# Nanobody mutations against a Paracoccaceae DUF6314 protein

A phenylalanine flanked by backbone hydrogen bonds to the binder marked this site on the DUF6314 domain-containing protein from Paracoccaceae. The starting nanobody paired with that residue's strand through CDR2 and the adjoining framework, while CDR3 covered a largely hydrophobic patch. All structures and binding effects here, however believable, were computed rather than measured.

Target: MTAPQALSDFLGTWDIERRIDSDRPGQGGRFRGTATISARESGALYHEKGRLMLPDGTGFLAERRYHWSADGTGGIAVRFDDGRPFHRIGLGAPGARDDHLCAADMYRVAYGFSRWPLWQSRWQVTGPAKDYLMVSDYRRSAASDLS

Starting nanobody: QVQLVESGGGLVQAGGSLRLSCAASGRTSEIGAFGWFRQAPGKEREIVGAIELRGRDKYYADSVRGRVTISRDYAQNTVYLQMNSLKPEDTAVYYCAAAVDEFLFGPLFERGYFYWGQGTQVTVSS

Here is the predicted structure of the unmutated complex.
């Protein structure tokens, strides 16, 4: 079985292809980039960078960071840059799910590991002014261990 | 209620640099994102870039890619837009805006920004 068992299984550089789908105008897009998950003294830094394209062809450089750490129960605690909890990734199974409530908006995530080291995150975001699905497909970058 | 005040605009020669500041006051704990927008004469207002505060997601429009950096001073509730290698096409009124929407691509959509500053003029001469 190839599902990830520990935070260390994620270390390295990942190519990302991401799509954002919505029935609401202006809430869709596509992203292509990389995520580097780098070991730190107390966990790892998730750092992604890439290009976002809106349906009208407008493009943006996009970047985000999260802190990942082992949670002592076989999972990964994901935190925002300021240290506040975001969500958890349960490991040892082909998938994981969690929720994050922010004001009136609900952020539901599902991770899929059944094709590891190909993996997917799937964010369903619903709220008064939001309704979109964001799917990110990850694959190891060809040069991740050689750089 | 959130109030936003921009500063740092002015006249600069092409190739020069400016740093714009946006000071936020009031109920700032509700802010999830800051956006920088600009409007040139006769054109629609456009996003320049944005920062989502929880995850430090950052977005920069292609028109300014590689020339701008958004940063934040948590202690002073201030967001900066550093602009380098300025071009006459960057001439515009620049606006700071704030939204409660703080995740993923929400900060790219003008409709989510409820609080706006009065704007600061940037003029780039050739």
């Amino acid at each position: 079985m190839t599902a990830p068992q520990a935070l260390s299984d994620f270390l390295g550089t990942w190519d990302i292809e991401r799509r954002i789908d919505s029935d609401r105008p202006g809430q869709g897009g596509r992203f292509r980039g990389t995520a580097t998950i780098s070991a730190r003294e107390s966990g790892a830094l998730y750092h992604e960078k890439g290009r976002l394209m809106l349906p009208d062809g407008t493009g943006f450089l996009a970047e985000r960071r999260y802190h990942w750490s082992a949670d002592g129960t076989g999972g990964i605690a994901v935190r925002f840059d300021d240290g506040r909890p975001f969500h958890r990734i349960g490991l040892g199974a082909p998938g994981a799910r969690d929720d994050h409530l922010c004001a009136a908006d609900m952020y539901r995530v599902a991770y899929g590991f059944s094709r590891w080291p190909l993996w997917q995150s799937r964010w369903q975001v619903t709220g008064p002014a939001k309704d979109y699905l964001m799917v990110s497909d990850y694959r190891r970058s060809a040069a991740s261990d050689l750089s | 209620q959130v109030q936003l005040v921009e500063s740092g605009g002015g006249l600069v020669q092409a190739g020069g640099s400016l740093r714009l500041s946006c000071a936020a006051s009031g109920r700032t704990s509700e802010i999830g994102a800051f956006g920088w927008f600009r409007q040139a004469p006769g054109k629609e207002r456009e996003i320049v870039g944005a920062i989502e505060l929880r995850g430090r997601d950052k977005y920069y429009a292609d028109s300014v890619r590689g020339r701008v950096t958004i940063s934040r001073d948590y202690a002073q509730n201030t967001v900066y837009l550093q602009m380098n290698s300025l071009k006459p096409e960057d001439t515009a009124v620049y606006y700071c805006a704030a939204a409660v929407d703080e995740f993923l691509f929400g900060p790219l959509f003008e409709r989510g920004y409820f609080y706006w500053g009065q704007g600061t003029q940037v003029t780039v001469s050739s």

Numbering runs sequentially along each chain, not by an antibody scheme, and residues are the binder's unless marked as the target's. Each round began from the reference, the best design up to then.

## Round 1: p.Gly55Ser, p.Leu108Met, p.Phe109Ser

Gly55 grazed target Arg65, Phe80 and Asp81. In CDR3, Leu108 lay against target Leu52 and Phe60, and Phe109 against target Gly26 and Gln27. Predicted affinity fell sharply. The mutant could not be placed reliably on the target, leaving no contacts to explain the loss.

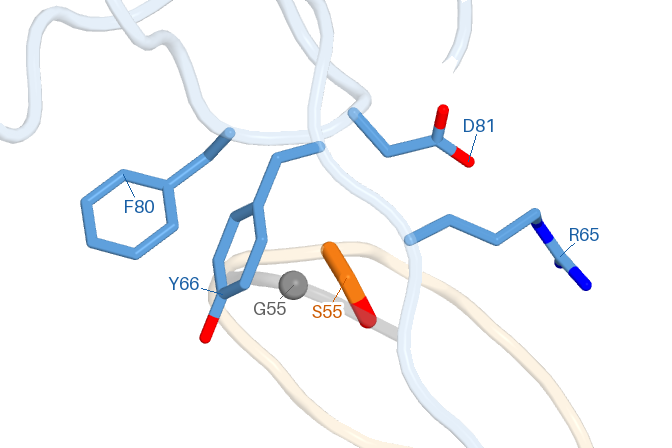
p.Gly55Ser is shown with the old residue gray, the new orange, and target Arg65, Tyr66, Phe80 and Asp81 blue. Each close-up shows one of several predicted models, with close polar atoms joined by dashes; the text goes by what most predictions agree on, which may be fewer bonds.

## Round 2: p.Arg56Tyr, p.Lys58Ala, p.Phe109Trp

In CDR2, Arg56 formed a salt bridge with target Asp81 and Lys58 paired backbones with target Glu63, while Phe109 met target Gly26 and Gln27. The mutant was predicted to bind worse. Both new rings made additional contacts and Ala58 kept the pairing, so the lost salt bridge may have outweighed the extra packing.

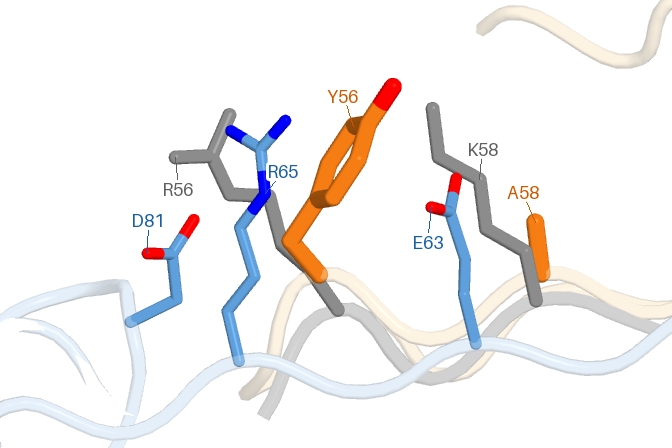
p.Arg56Tyr and p.Lys58Ala appear beside target Glu63, Arg65 and Asp81.

## Round 3: p.Tyr59Thr, p.Phe103Tyr, p.Leu104Phe

Tyr59 touched target Ala62. In CDR3, Phe103 met target Phe86 and Tyr107, and Leu104 met target Trp123 and Met134. Predicted affinity held about level, and the reference stayed. Thr59 added target Phe60, Tyr103 hydrogen-bonded to target His100, and Phe104 packed more widely, without evident net benefit.

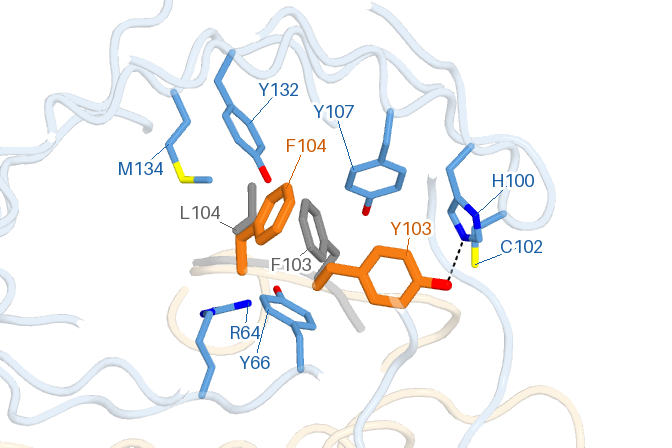
p.Leu104Phe and p.Phe103Tyr appear with target His100, Tyr107 and Met134.

## Round 4: p.Lys58Leu, p.Glu102Ala, p.Leu104Tyr

Lys58 held target Glu63 through its backbone, Glu102 brushed target Lys130, and Leu104 rested on target Trp123 and Met134. Predicted affinity rose, making this the reference. Leu58 added packing against target Glu63, while Ala102 remained peripheral. Tyr104 hydrogen-bonded to target Arg18 and touched target Ile20 and Met134. Tyrosine plausibly suited a greasy patch with a polar rim, though its contribution was not isolated.

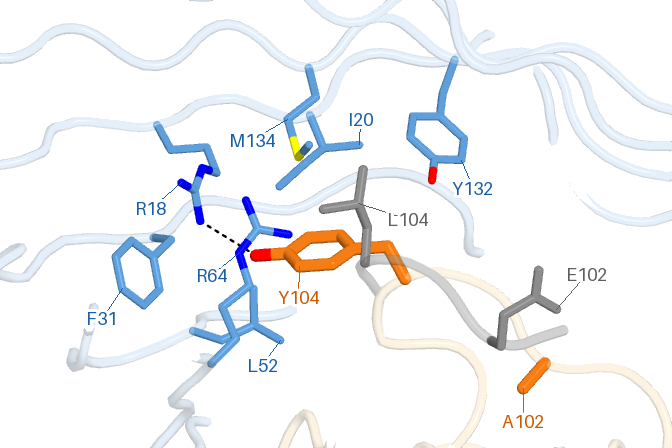
p.Leu104Tyr and p.Glu102Ala are drawn with target Arg18, Ile20 and Met134.

## Round 5: p.Arg54Ile

Arg54 in CDR2 lay against target Phe80, Cys102 and the like-charged Arg84. The mutant was predicted to bind far worse. Ile54 kept the first two contacts and made a backbone hydrogen bond with target Arg84. Removing a repulsion might have been expected to help, and the contacts did not explain the drop.

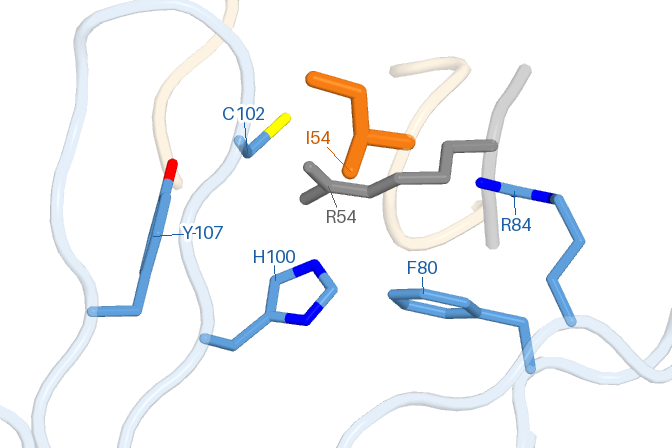
p.Arg54Ile appears among target Phe80, Arg84 and Cys102.

## Round 6: p.Asp57Thr, p.Phe103Ser, p.Gly112Asn

Asp57 leaned on target Arg64, Phe103 now only skimmed target Tyr107, Lys130 and Tyr132, and Gly112 had no lasting contact. This design was predicted to bind better and became the reference. Thr57 kept its partner, Ser103 settled against target Lys130 and Tyr132, and Asn112 stayed unengaged. Ala102 gained a backbone hydrogen bond with target Lys130, suggesting that CDR3 sat more snugly, although any of the mutations could have been responsible.

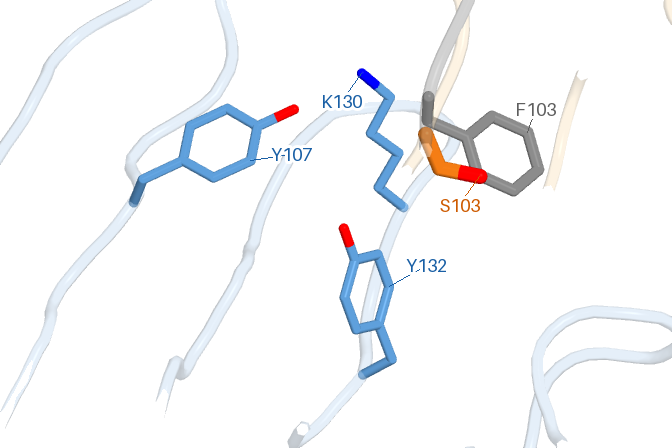
p.Phe103Ser is shown with target Tyr107, Lys130 and Tyr132.

## Round 7: p.Thr57Ser, p.Leu58Phe, p.Ser103Lys

Thr57 touched target Arg64, Leu58 target Glu63, and Ser103 target Lys130 and Tyr132. A steep fall in predicted affinity followed. Ser57 and Phe58 preserved their contacts, but Lys103 hardly reached target Ala129 and Lys130, and Arg54 lost its backbone bond with target Arg84. Repulsion between the lysines was one possible cause.

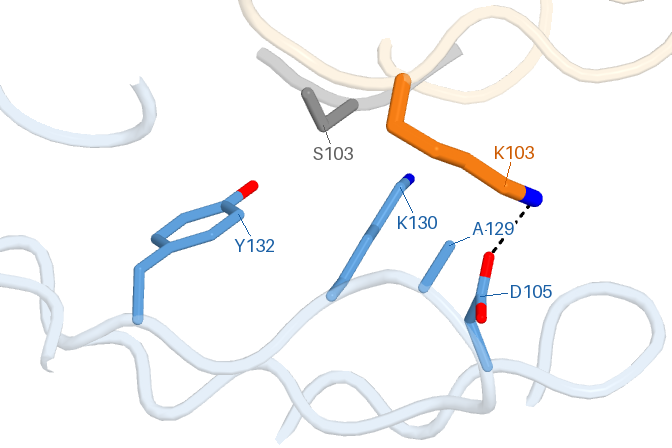
p.Ser103Lys appears near target Ala129, Lys130 and Tyr132.

## Round 8: p.Thr57Ile, p.Tyr104Asp, p.Leu108Tyr

Thr57 met target Arg64 and Leu108 target Phe60. Tyr104 bonded to target Arg18 amid target Ile20, Leu52, Tyr132 and Met134. The combination was predicted to bind far worse. Ile57 and Tyr108 retained their partners. Asp104 hydrogen-bonded to target Tyr107 and Tyr132 but gave up the arginine bond and most of the hydrophobic packing, probably a poor trade.

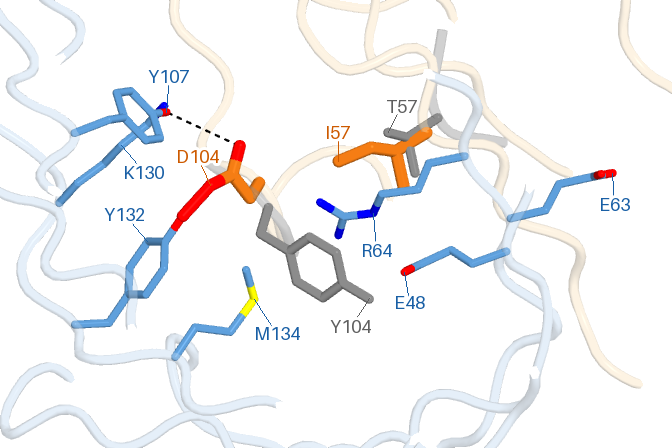
p.Tyr104Asp and p.Thr57Ile are drawn with target Arg64, Tyr107, Tyr132 and Met134.

## Round 9: p.Leu58Pro

Leu58 both pressed against target Glu63 and paired with its backbone. With this single mutation, predicted affinity fell heavily. Pro58 still touched the glutamate, but the hydrogen bond disappeared. Proline has no amide hydrogen and restricts the backbone, so it likely disrupted the strand pairing.

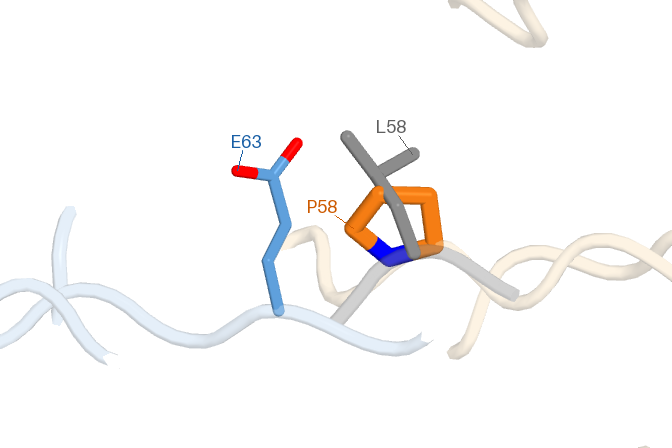
p.Leu58Pro appears opposite target Glu63.

## Round 10: p.Arg54Lys, p.Gly55Asp, p.Ser103Ile

Arg54 contacted target Phe80 and Cys102 and hydrogen-bonded with target Arg84 and Tyr107. Gly55 made only glancing contacts, and Ser103 met target Lys130 and Tyr132. Predicted affinity fell. Lys54 lost both bonds and Ile103 scarcely engaged, perhaps costing more than Asp55 gained against target Tyr66 and Phe80.

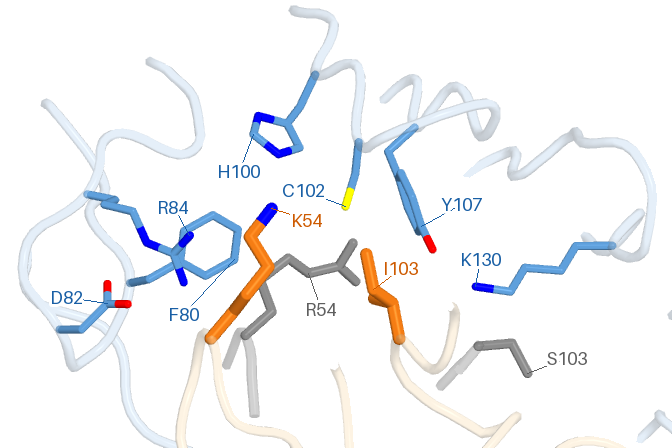
p.Arg54Lys and p.Ser103Ile are shown with target Phe80, Arg84, Tyr107 and Lys130.

## Round 11: p.Ser103Tyr

Ser103 rested against target Lys130 and Tyr132. Predicted affinity was essentially unchanged, so serine stayed. Tyr103 kept both partners and reached target Gln27, suggesting that a large side chain was tolerated if those contacts survived.

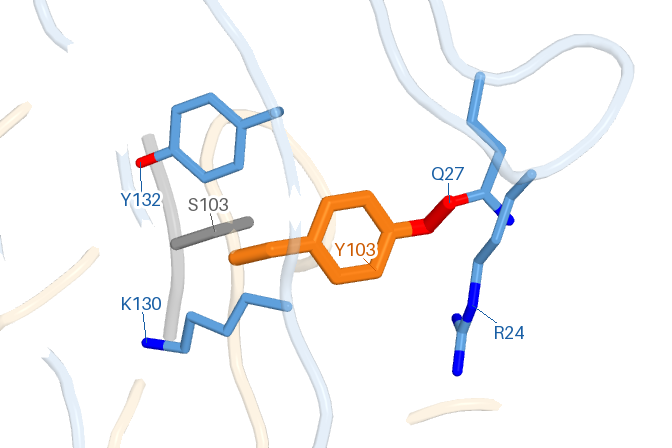
p.Ser103Tyr appears beside target Gln27, Lys130 and Tyr132.

## Round 12: p.Leu58Asn

Leu58 supplied packing and a backbone bond at target Glu63. The asparagine variant was predicted to bind worse. Asn58 kept the bond but lost the packing, and Ser103 slipped off target Tyr132. Leucine's nonpolar side chain apparently offered something beyond strand pairing.

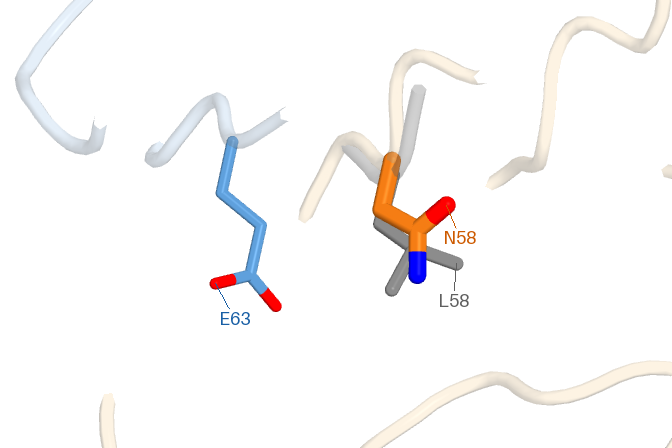
p.Leu58Asn is drawn next to target Glu63.

## Round 13: p.Arg54Ile

In this reference, Arg54 touched target Phe80, Cys102 and Tyr107, with hydrogen bonds to target Arg84 and Tyr107. Predicted affinity rose, and the mutant became the reference. Ile54 sat against target Cys102 and Tyr107, Gly55 gained a backbone bond with target Tyr66, and Arg56 shifted its packing to target Phe80.

The same mutation had fared far worse in round 5, when only the round 6 mutations were missing. Perhaps removing Phe103 helped isoleucine settle against target Tyr107, though that was not tested separately.

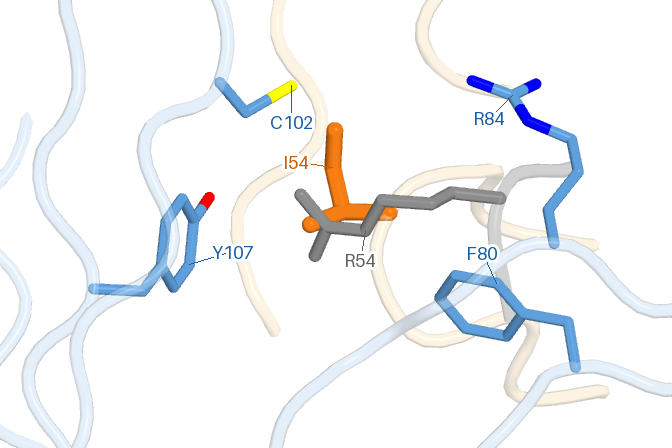
p.Arg54Ile is shown with target Phe80, Cys102 and Tyr107.

## Round 14: p.Arg56Ala, p.Tyr59Val, p.Ser103Val

Arg56 formed salt bridges with target Asp81 and Asp82, Tyr59 covered target Leu52 and Ala62, and Ser103 touched target Lys130. The result was predicted to bind far worse. Val103 added target Gln27, but Ala56 could not pair with the aspartates and Val59 no longer reached target Leu52. Either loss may have contributed.

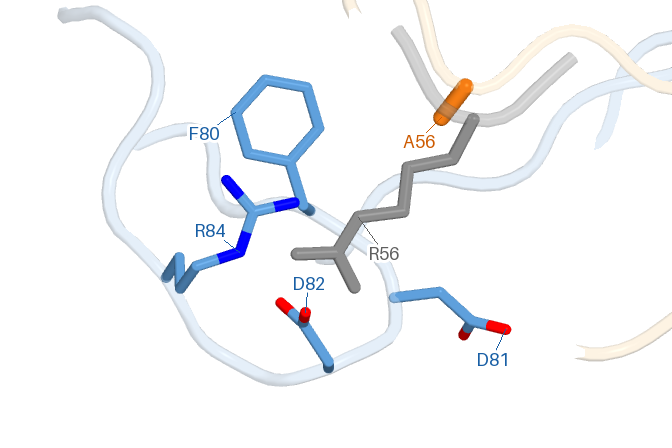
p.Arg56Ala appears with target Phe80, Asp81 and Asp82.

## Round 15: p.Thr57Asn, p.Leu58Lys, p.Ser103Pro

Thr57 lightly brushed target Ala62 through Arg64, Leu58 held target Glu63, and Ser103 met target Lys130. Predicted affinity fell a long way. Asn57 remained marginal, while Lys58 kept its contacts but brought positive charge near target Arg65. Pro103 made little contact and may have distorted CDR3, since neighbouring Tyr104 lost its hydrogen bonds with target Arg18 and Tyr132.

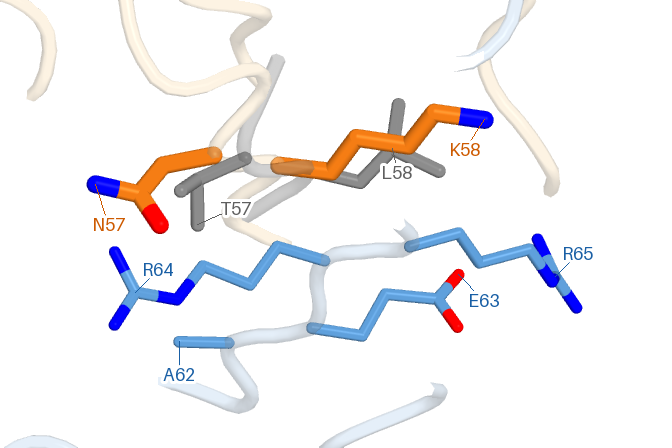
p.Leu58Lys and p.Thr57Asn are drawn alongside target Glu63, Arg64 and Arg65.

## Round 16: p.Thr57His

Thr57 had only faint contact with target Ala62, Glu63 and Arg64. With histidine there, the design was predicted to bind worse. His57 leaned on target Arg64 and hydrogen-bonded to target Tyr66, but Gly55 lost its own bond to that tyrosine and Ile54 left target Cys102 and Tyr107. The ring seemingly gained its contacts by displacing the rest of CDR2.

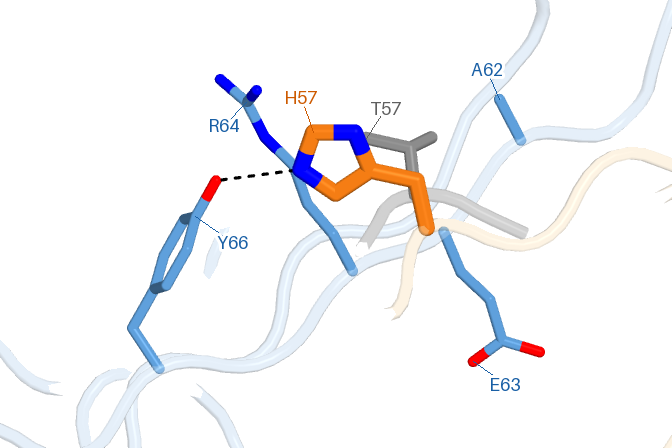
p.Thr57His appears near target Arg64 and Tyr66.

## The final design

The best design came from round 13 and was predicted to bind far better than the start, in a confidently modelled complex. It carried p.Arg54Ile, p.Asp57Thr, p.Lys58Leu, p.Glu102Ala, p.Phe103Ser, p.Leu104Tyr and p.Gly112Asn.

Final nanobody: QVQLVESGGGLVQAGGSLRLSCAASGRTSEIGAFGWFRQAPGKEREIVGAIELIGRTLYYADSVRGRVTISRDYAQNTVYLQMNSLKPEDTAVYYCAAAVDASYFGPLFERNYFYWGQGTQVTVSS

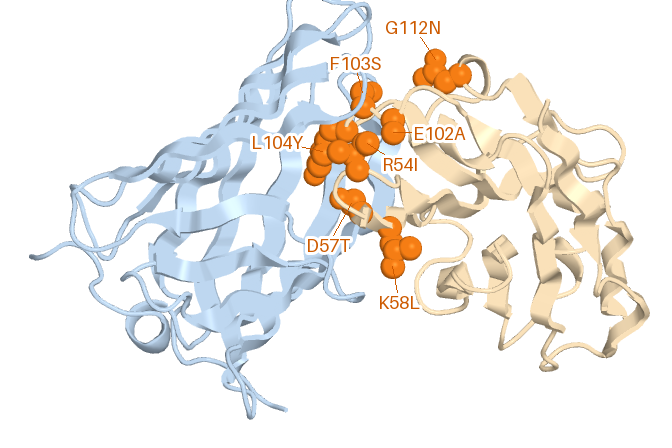
The whole final complex shows the target in pale blue, the binder in pale orange and the mutated side chains as orange spheres.

## What the predictions favored

The predictions favored intact backbone pairing from positions 58 and 60 to target Glu63 and Leu61, with leucine at 58, and nonpolar Ile47 and Leu108 against target Phe60. The preferred CDR2 kept Arg56 beside target Asp81 and Asp82, a compact Thr57, and Tyr59 reaching target Leu52. Isoleucine at 54 helped only once the round 6 mutations were present.

In CDR3, the favored design placed aromatic Tyr104 and Phe105 over target Ile20 and Leu52, with the tyrosine bonding to target Arg18. Position 103 accepted serine or tyrosine against target Lys130, which also formed a salt bridge with Asp101.

Single mutations argued against proline or asparagine at 58 and histidine at 57. Combined mutations argued, less directly, against removing Arg56, placing aspartate at 104, or putting lysine or proline at 103.